# Side-chain swaps in a minibinder for chalcone–flavanone isomerase

The target is chalcone–flavanone isomerase from *Phaseolus vulgaris*.

Target sequence: MATAPTITDVQVEFLHFPAVVTSPATAKTYFLGGAGERGLTIEGKFIKFTAIGVYLEDKAVASLATKWKGKPSEELINTLDFYRDIISGPFEKLIRGSKILQLSGTEYSRKVMENCVAHLKSVGTYGDAEAKGIEEFAEAFKKVNFPPGASVFYRQSPDGILGLSFSEDATIPGEEAVVIENKAVSAAVLETMIGEHAVSPDLKRSLASRLPAVLNGGIIV

Starting binder: GRPPVTPASRRSARALARRIDRKLAKVEAKIAATEAREGDGKGEYSDAQLEIIGQLRPLLEELQAHPNPEAPAVRDAEQRVVNAIWSQLP

Folding the sequences together gives this model.
Amino acid sequence: MATAPTITDVQVEFLHFPAVVTSPATAKTYFLGGAGERGLTIEGKFIKFTAIGVYLEDKAVASLATKWKGKPSEELINTLDFYRDIISGPFEKLIRGSKILQLSGTEYSRKVMENCVAHLKSVGTYGDAEAKGIEEFAEAFKKVNFPPGASVFYRQSPDGILGLSFSEDATIPGEEAVVIENKAVSAAVLETMIGEHAVSPDLKRSLASRLPAVLNGGIIV
Amino acid sequence: GRPPVTPASRRSARALARRIDRKLAKVEAKIAATEAREGDGKGEYSDAQLEIIGQLRPLLEELQAHPNPEAPAVRDAEQRVVNAIWSQLP
Repeated sequence: MATAPTITDVQVEFLHFPAVVTSPATAKTYFLGGAGERGLTIEGKFIKFTAIGVYLEDKAVASLATKWKGKPSEELINTLDFYRDIISGPFEKLIRGSKILQLSGTEYSRKVMENCVAHLKSVGTYGDAEAKGIEEFAEAFKKVNFPPGASVFYRQSPDGILGLSFSEDATIPGEEAVVIENKAVSAAVLETMIGEHAVSPDLKRSLASRLPAVLNGGIIV
Repeated sequence: GRPPVTPASRRSARALARRIDRKLAKVEAKIAATEAREGDGKGEYSDAQLEIIGQLRPLLEELQAHPNPEAPAVRDAEQRVVNAIWSQLP
């Protein structure tokens, strides 16, 4: 059998998501677990606002394979625990949120924060410390504008760190604008994207369709 | 390849932006009233949200169709409309 790469690049509109990236902020390499659009369909037309890419540390493969190796995509897409293991797994995630339509940092982040707070309240982990973390989150976006192609990067560590950085394009910055130290807050962004009330079903489908080959011993380039 | 930017083109862009701003102000009042009643967090659109988005989408299309979409007045109006639609997503 030919040794073609299992994880491939993804193109969403004019946005390119490489299959593998290295962050200059962490010196870590991540592979693209999945990428998808966030938008809406109204009157037969789909408005695309953003594209989200979820990048995972290489050690996510061994971690997820323990339970999910051998499962077909259609089973994974319907299994909440698969996504919970991605969100809460003992590996780092680097989430790229790139803009298809221009958005102010304040308005983009308000919706993200609302969904994060709703999640945190729903699981009983929204206290004063989490509220302070959300305030730091909001402050980071106040002077940011997102023309088409601009990106926010969320770095979620298993140690309860959420690093935020901003780029005018797809370039991963060497320094983070903010580092938030809160276990619950650190996982909340990804939870809103792929969790129980996910804002991007397209992203969830992408993860379920791409990860089986990697978990079954595929080659990551 | 783009048409040259002229005084008439800039006036057209500003006129469109002013027209969009007036329509958007009416919709923003609806958004404020609707926001007071929402909050179930279940990822579904309400009838009011769908109505609001239905009013905003033609405004976005009008701005995107302008012959000079890079004009500052057009770009600024487009961002305001996109922000408003975004605010209505679950």

All structures and binding outcomes here are computed predictions, not measurements.

## Leucine in place of Arg57, methionine in place of Gln79, aspartate in place of Asn83

Is this design predicted to bind better than the starting baseline?

Result: Yes, and it becomes the baseline. Leu57 gives up a salt bridge to target Glu43, but escapes the like charge of target Lys45 and lies against Ile42 as well as Ile47. Met79 trades hydrogen bonds for packing at target Leu103 and Asn145, while Asp83 keeps the hydrogen bonds to target Ser104. Added nonpolar contact may help, though no single swap can be credited.

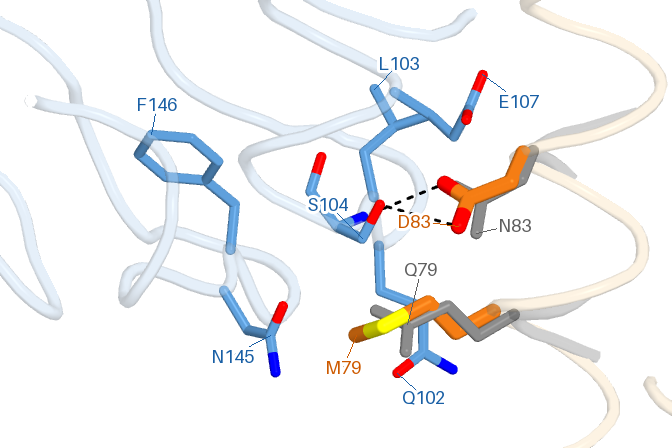
Methionine in place of Gln79 and aspartate in place of Asn83 (old gray, new orange), with target Gln102, Leu103, Ser104, Glu107 and Asn145 in blue. Dashes in these pictures mark polar contacts in a single prediction; the description keeps to bonds found in a majority of the models.

## Proline in place of Gly41

Should this design bind better or worse than the baseline?

Result: Neither; predicted binding is about the same, and the baseline stays. In a binder loop, Gly41 grazes target His197, whereas proline finds no lasting partner.

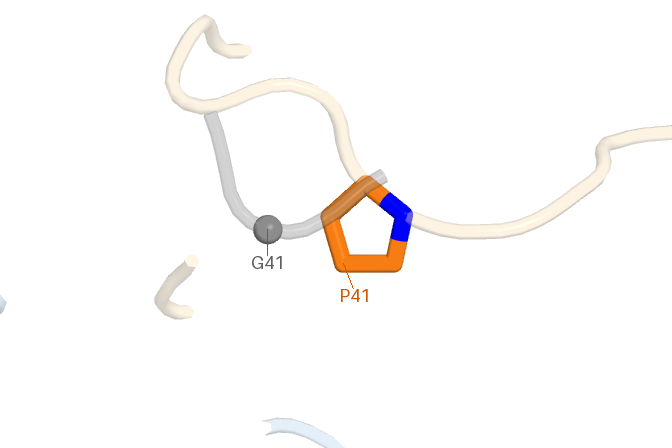
Proline in place of Gly41, with the old binder overlaid on the new pose.

## Leucine in place of Met79

Which way does modelled binding move?

Result: Slightly upward, making this the baseline. On the binder's third helix, Leu79 keeps target Gln102 and Leu103 but releases Ser104 and Asn145. Elsewhere, binder Leu57 gains target Leu40. The shorter, branched side chain may fit a little more neatly.

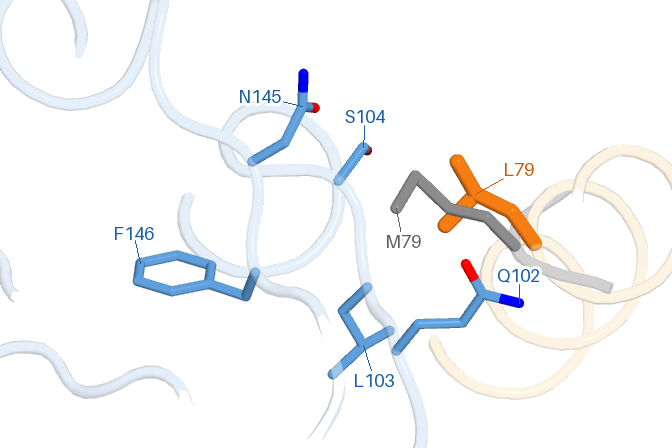
Leucine in place of Met79, beside target Gln102, Leu103, Ser104 and Asn145.

## Asparagine in place of Arg37, serine in place of Leu79

What affinity change is expected?

Result: A decrease, so neither swap is kept. On the first helix, Asn37 exchanges a salt bridge to target Glu107 for a hydrogen bond to Glu114. Ser79 hydrogen-bonds to target Gln102 but no longer reaches Leu103. Either lost contact could matter.

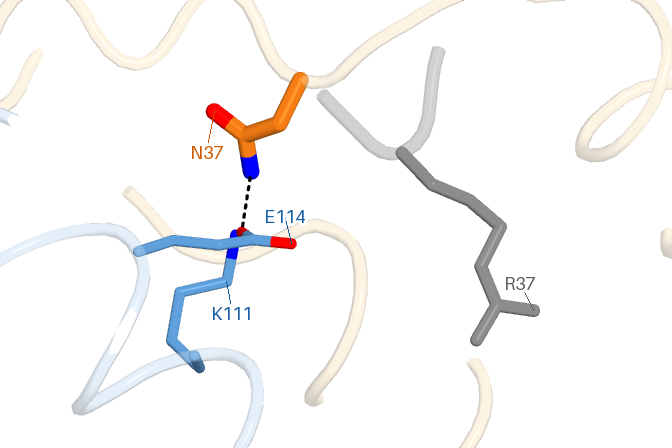
Asparagine in place of Arg37, overlaid near target Lys111 and Glu114.

## Proline in place of Gly41, leucine in place of Ile53, methionine in place of Leu79

Does this design lose predicted affinity?

Result: Yes, slightly, and the baseline stands. Pro41 loses glycine's faint contacts, Leu53 covers target Leu40 and Ile42 as isoleucine does, and Met79 extends to target Ser104 and Asn145. Binder Glu78 loses a hydrogen bond to target Gln102, but no clear cause emerges.

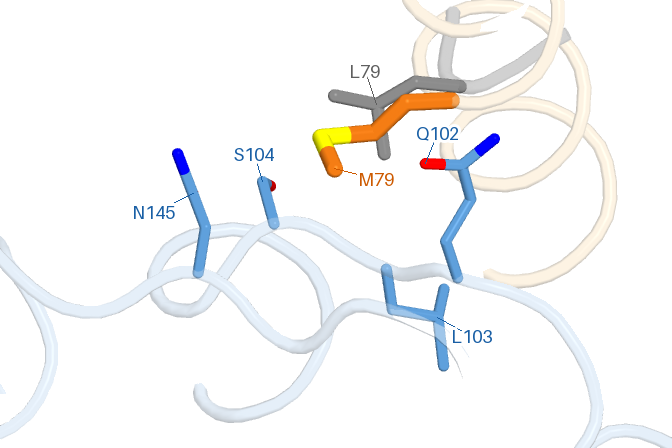
Methionine in place of Leu79, near target Gln102, Leu103, Ser104 and Asn145.

## Threonine in place of Lys42, glutamate in place of Leu89

Is this a better binder than the baseline?

Result: No, it is predicted to be poorer and is set aside. Thr42 lets go of target His197. Near the binder's end, Glu89 gains a salt bridge to target Arg38 but leaves Phe49, while binder Ile53 and Leu57 both lose target Leu40. A charge may suit this oily patch badly, although the two swaps are not separated.

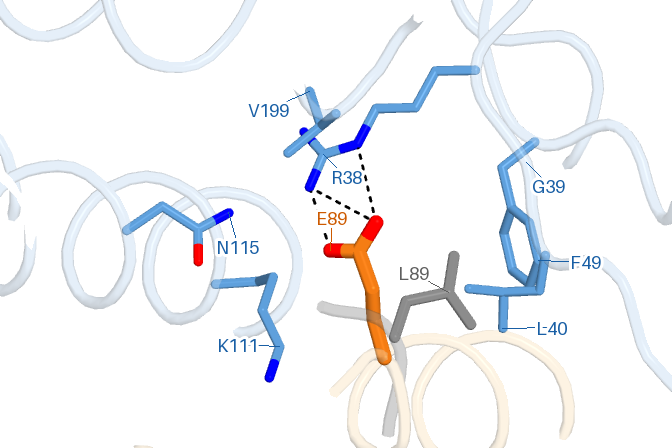
Glutamate in place of Leu89, among target Arg38, Leu40, Phe49 and Lys111.

## Leucine in place of Tyr45, glutamine in place of Leu79, aspartate in place of Pro90

Would this design bind better or worse?

Result: Worse; predicted binding drops, and the baseline holds. Loop residue Leu45 only brushes target Leu40, where tyrosine rests firmly. Gln79 adds a hydrogen bond to target Asn145, and Asp90 preserves the backbone bond to target Arg38. Losing the aromatic ring is one plausible cost.

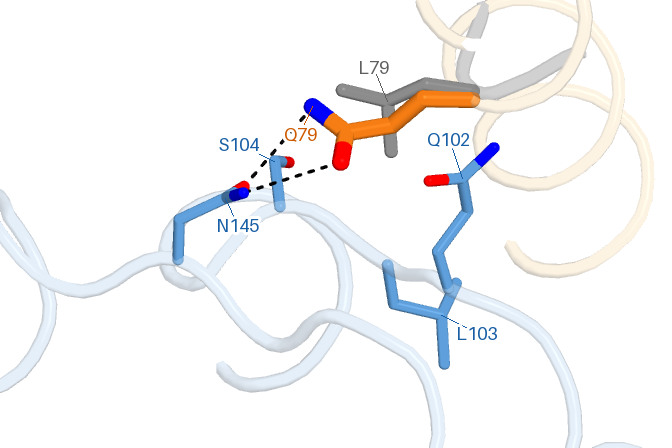
Glutamine in place of Leu79, beside target Gln102, Leu103, Ser104 and Asn145.

## Threonine in place of Val82

In which direction does computed binding shift?

Result: Neither way, so valine stays. From the third helix, Val82 nestles against target Phe49, Leu101 and Leu103. Threonine, similar in size, instead hydrogen-bonds to the backbone of target Gln102, which may offset the lost packing.

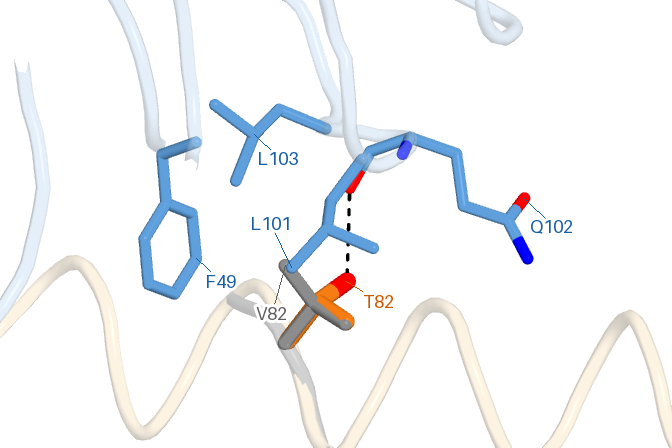
Threonine in place of Val82, with target Phe49, Leu101, Gln102 and Leu103.

## Isoleucine in place of Gly54, threonine in place of Leu79

What is the expected change in affinity?

Result: None to speak of, and the baseline remains. On the second helix, Ile54 presses against target Ile42, which glycine hardly reaches. Thr79 loses target Leu103 but hydrogen-bonds to Gln102. The swaps may cancel, or both may matter little.

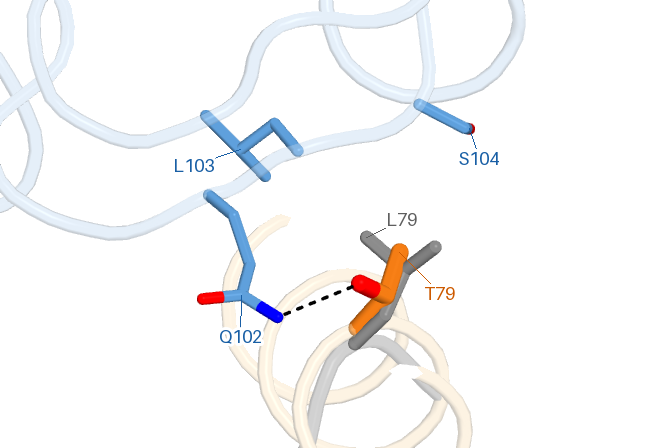
Threonine in place of Leu79, near target Gln102, Leu103 and Ser104.

## Isoleucine in place of Ala71, methionine in place of Leu79

Do these swaps cost affinity?

Result: No, predicted affinity is preserved, though neither is adopted. Binder loop position 71 has no stable target contact either way, and Met79 again adds target Ser104 and Asn145. Leucine's edge over methionine therefore looks small.

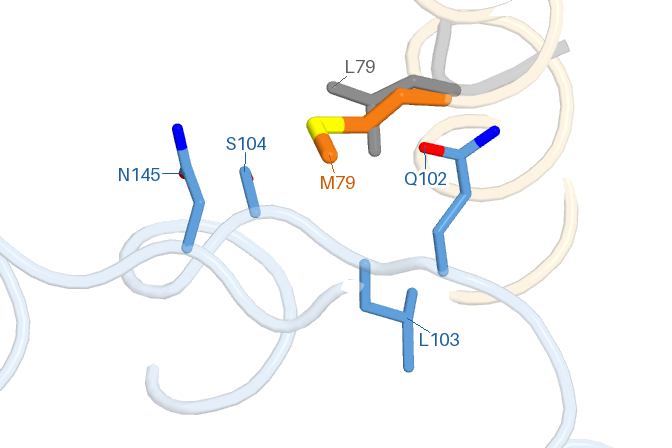
Methionine in place of Leu79, with target Gln102, Leu103, Ser104 and Asn145.

## Asparagine in place of Asp83, tryptophan in place of Ser87

Does this design improve on the baseline?

Result: No, it is modelled as a poorer binder and is dropped. Asn83 keeps aspartate's hydrogen bonds to target Ser104, and Trp87 leans on target Arg110 and Lys111, but binder Trp86 loses packing against target Glu107. Extra bulk may disturb that neighbour, or the missing negative charge may matter.

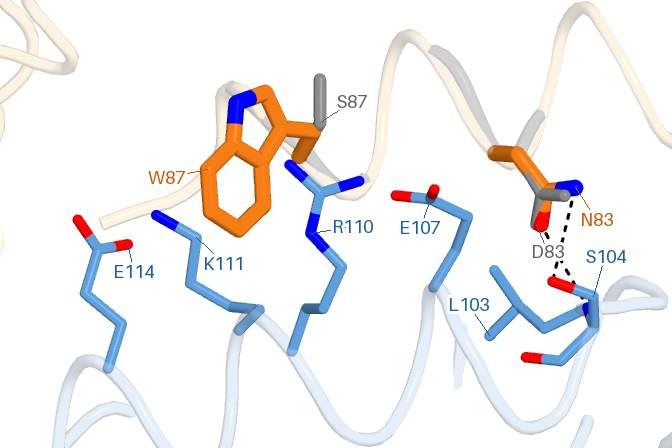
Asparagine in place of Asp83 and tryptophan in place of Ser87, near target Ser104, Glu107, Arg110 and Lys111.

## Arginine in place of Glu35, proline in place of Asp40

Is binding expected to be better or worse?

Result: Slightly better, and both swaps join the baseline. Glu35 has no regular partner, whereas Arg35 reaches from the first helix to form a salt bridge with target Glu107, despite target Arg110 nearby. Pro40 skims target Glu114 and Asn115 in addition to Ala118. Charge pairing or a stiffer loop could explain the gain.

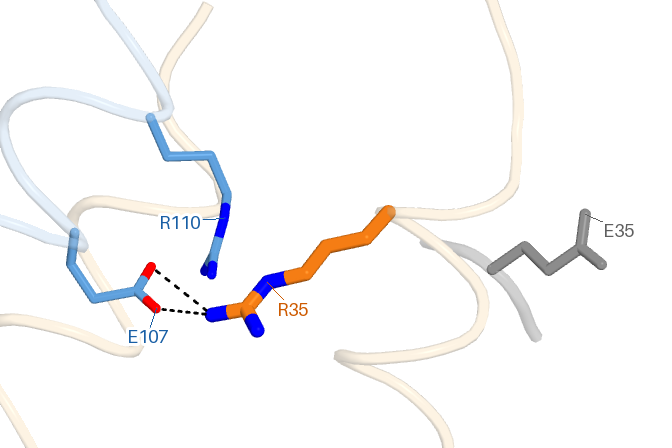
Arginine in place of Glu35, overlaid beside target Glu107 and Arg110.

## Proline in place of Gly41, next to Pro40

Which way does predicted binding go in this setting?

Result: Slightly upward, and the swap is kept. Binder residue 41 shifts its light contact from target His197 to Lys111. Binder Leu89 gains target Arg38 and Gly39, although binder Arg35 loses its bridge to target Glu107. Since the same swap is neutral on an earlier baseline, its value seems to depend on context, perhaps on consecutive prolines shaping the loop.

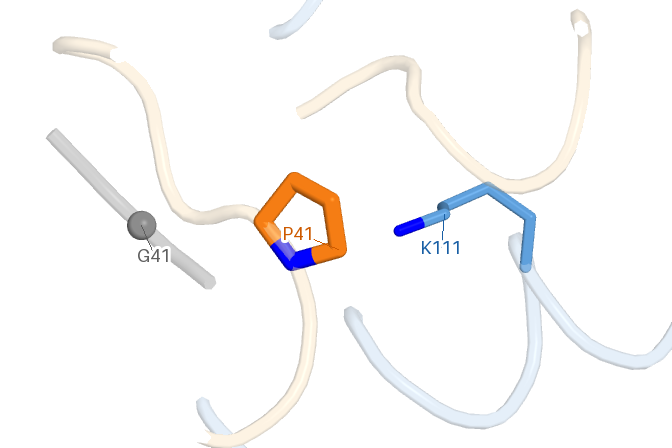
Proline in place of Gly41, overlaid near target Lys111.

## Glutamate in place of Ser87

What should happen to affinity?

Result: No real change is predicted, and serine stays. Ser87 only grazes target Glu107 and Lys111. Glutamate makes a backbone hydrogen bond to that lysine but brings a like charge near target Glu107, so the effects may balance.

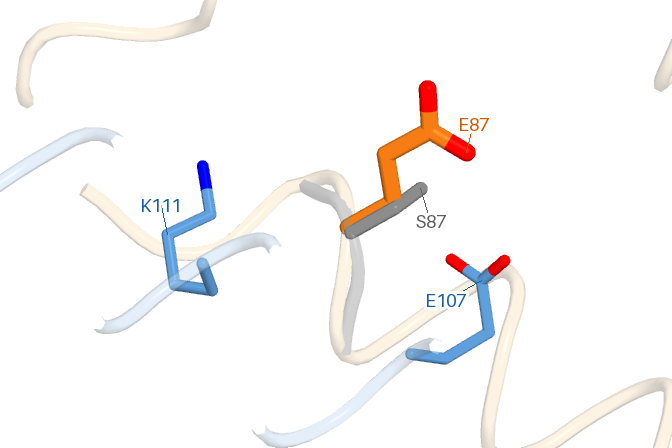
Glutamate in place of Ser87, beside target Glu107 and Lys111.

## Tyrosine in place of Glu78

Does this design lose affinity?

Result: Yes, predicted affinity falls, so glutamate stays. On the third helix, Glu78 hydrogen-bonds to target Gln102, while tyrosine merely brushes Leu101 and Gln102. Binder Arg75, Leu79 and Val82 each lose a contact too, suggesting that the large ring unsettles this stretch of helix.

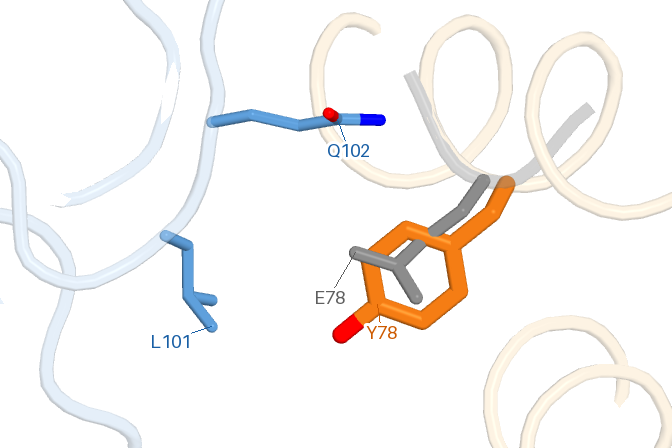
Tyrosine in place of Glu78, near target Leu101 and Gln102.

## Lysine in place of Ala29, alanine in place of Ser87

Is this design predicted to beat the baseline?

Result: No, they are on par, and the baseline is retained. Binder position 29 has no lasting target contact with either side chain. Ala87 bonds to target Lys111 through the backbone, so serine's hydroxyl appears dispensable.

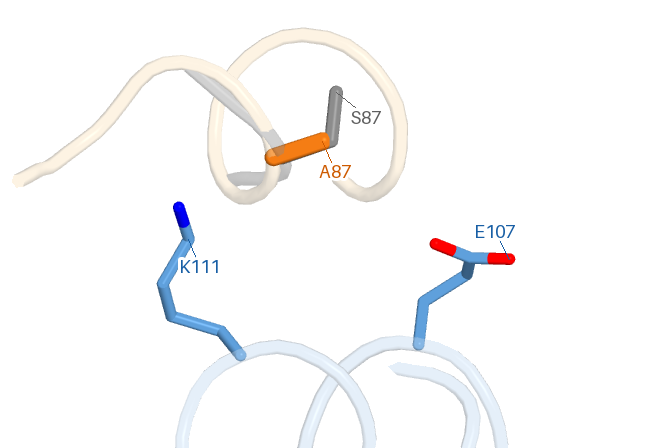
Alanine in place of Ser87, with target Glu107 and Lys111.

## Glutamine in place of Pro90

Does modelled binding get better or worse?

Result: Neither, so proline remains. The binder's last residue makes backbone hydrogen bonds to target Arg38 and Asn115 in both designs, which probably leaves its side chain little to do.

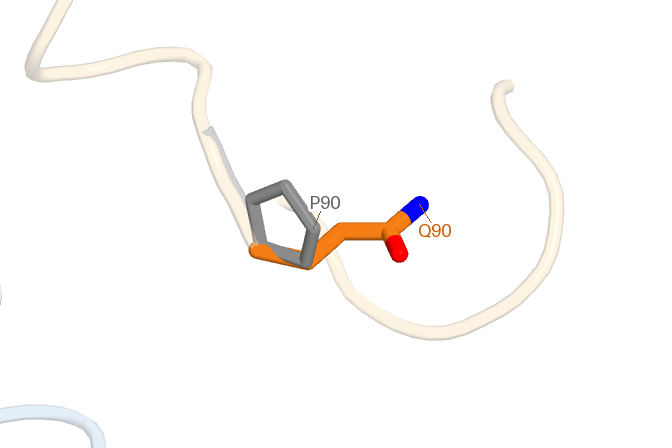
Glutamine in place of Pro90, with no target residue close enough to draw.

## What does this target want from a binder?

The best design overall is: GRPPVTPASRRSARALARRIDRKLAKVEAKIAATRAREGPPKGEYSDAQLEIIGQLLPLLEELQAHPNPEAPAVRDAELRVVDAIWSQLP

It carries Arg35, Pro40, Pro41, Leu57, Leu79 and Asp83. It is predicted to bind far better than the start, with a confidently modelled interface.

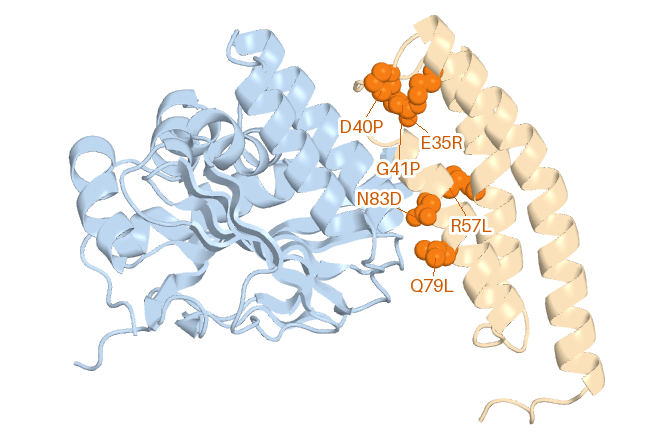
The final complex, with the target pale blue, the binder pale orange and side chains that differ from the start as orange spheres.

The predictions favor a largely nonpolar third helix. Binder Trp86, never swapped, sits among target Arg38, Phe49, Thr50, Leu103, Tyr108 and Lys111, while binder Val82, Ile85 and Leu89 also cover Phe49. Leucine is narrowly preferred at binder position 79, and threonine is tolerated at 82. Alongside, binder Tyr45, Ile53 and Leu57 shield the target's oily Leu40, Ile42 and Ile47.

Around this core, the predictions favor polar partners: binder Glu78 for target Gln102, binder Asp83 for target Ser104, and binder Arg35 for target Glu114, its partner in the final model. They also lean toward prolines at binder positions 40 and 41, while 87 and 90 accept some variation.

They disfavor tyrosine at binder position 78. Less certainly, because these swaps come with others, they disfavor glutamate at 89, tryptophan at 87, serine or glutamine at 79, and giving up binder Tyr45 or Arg37.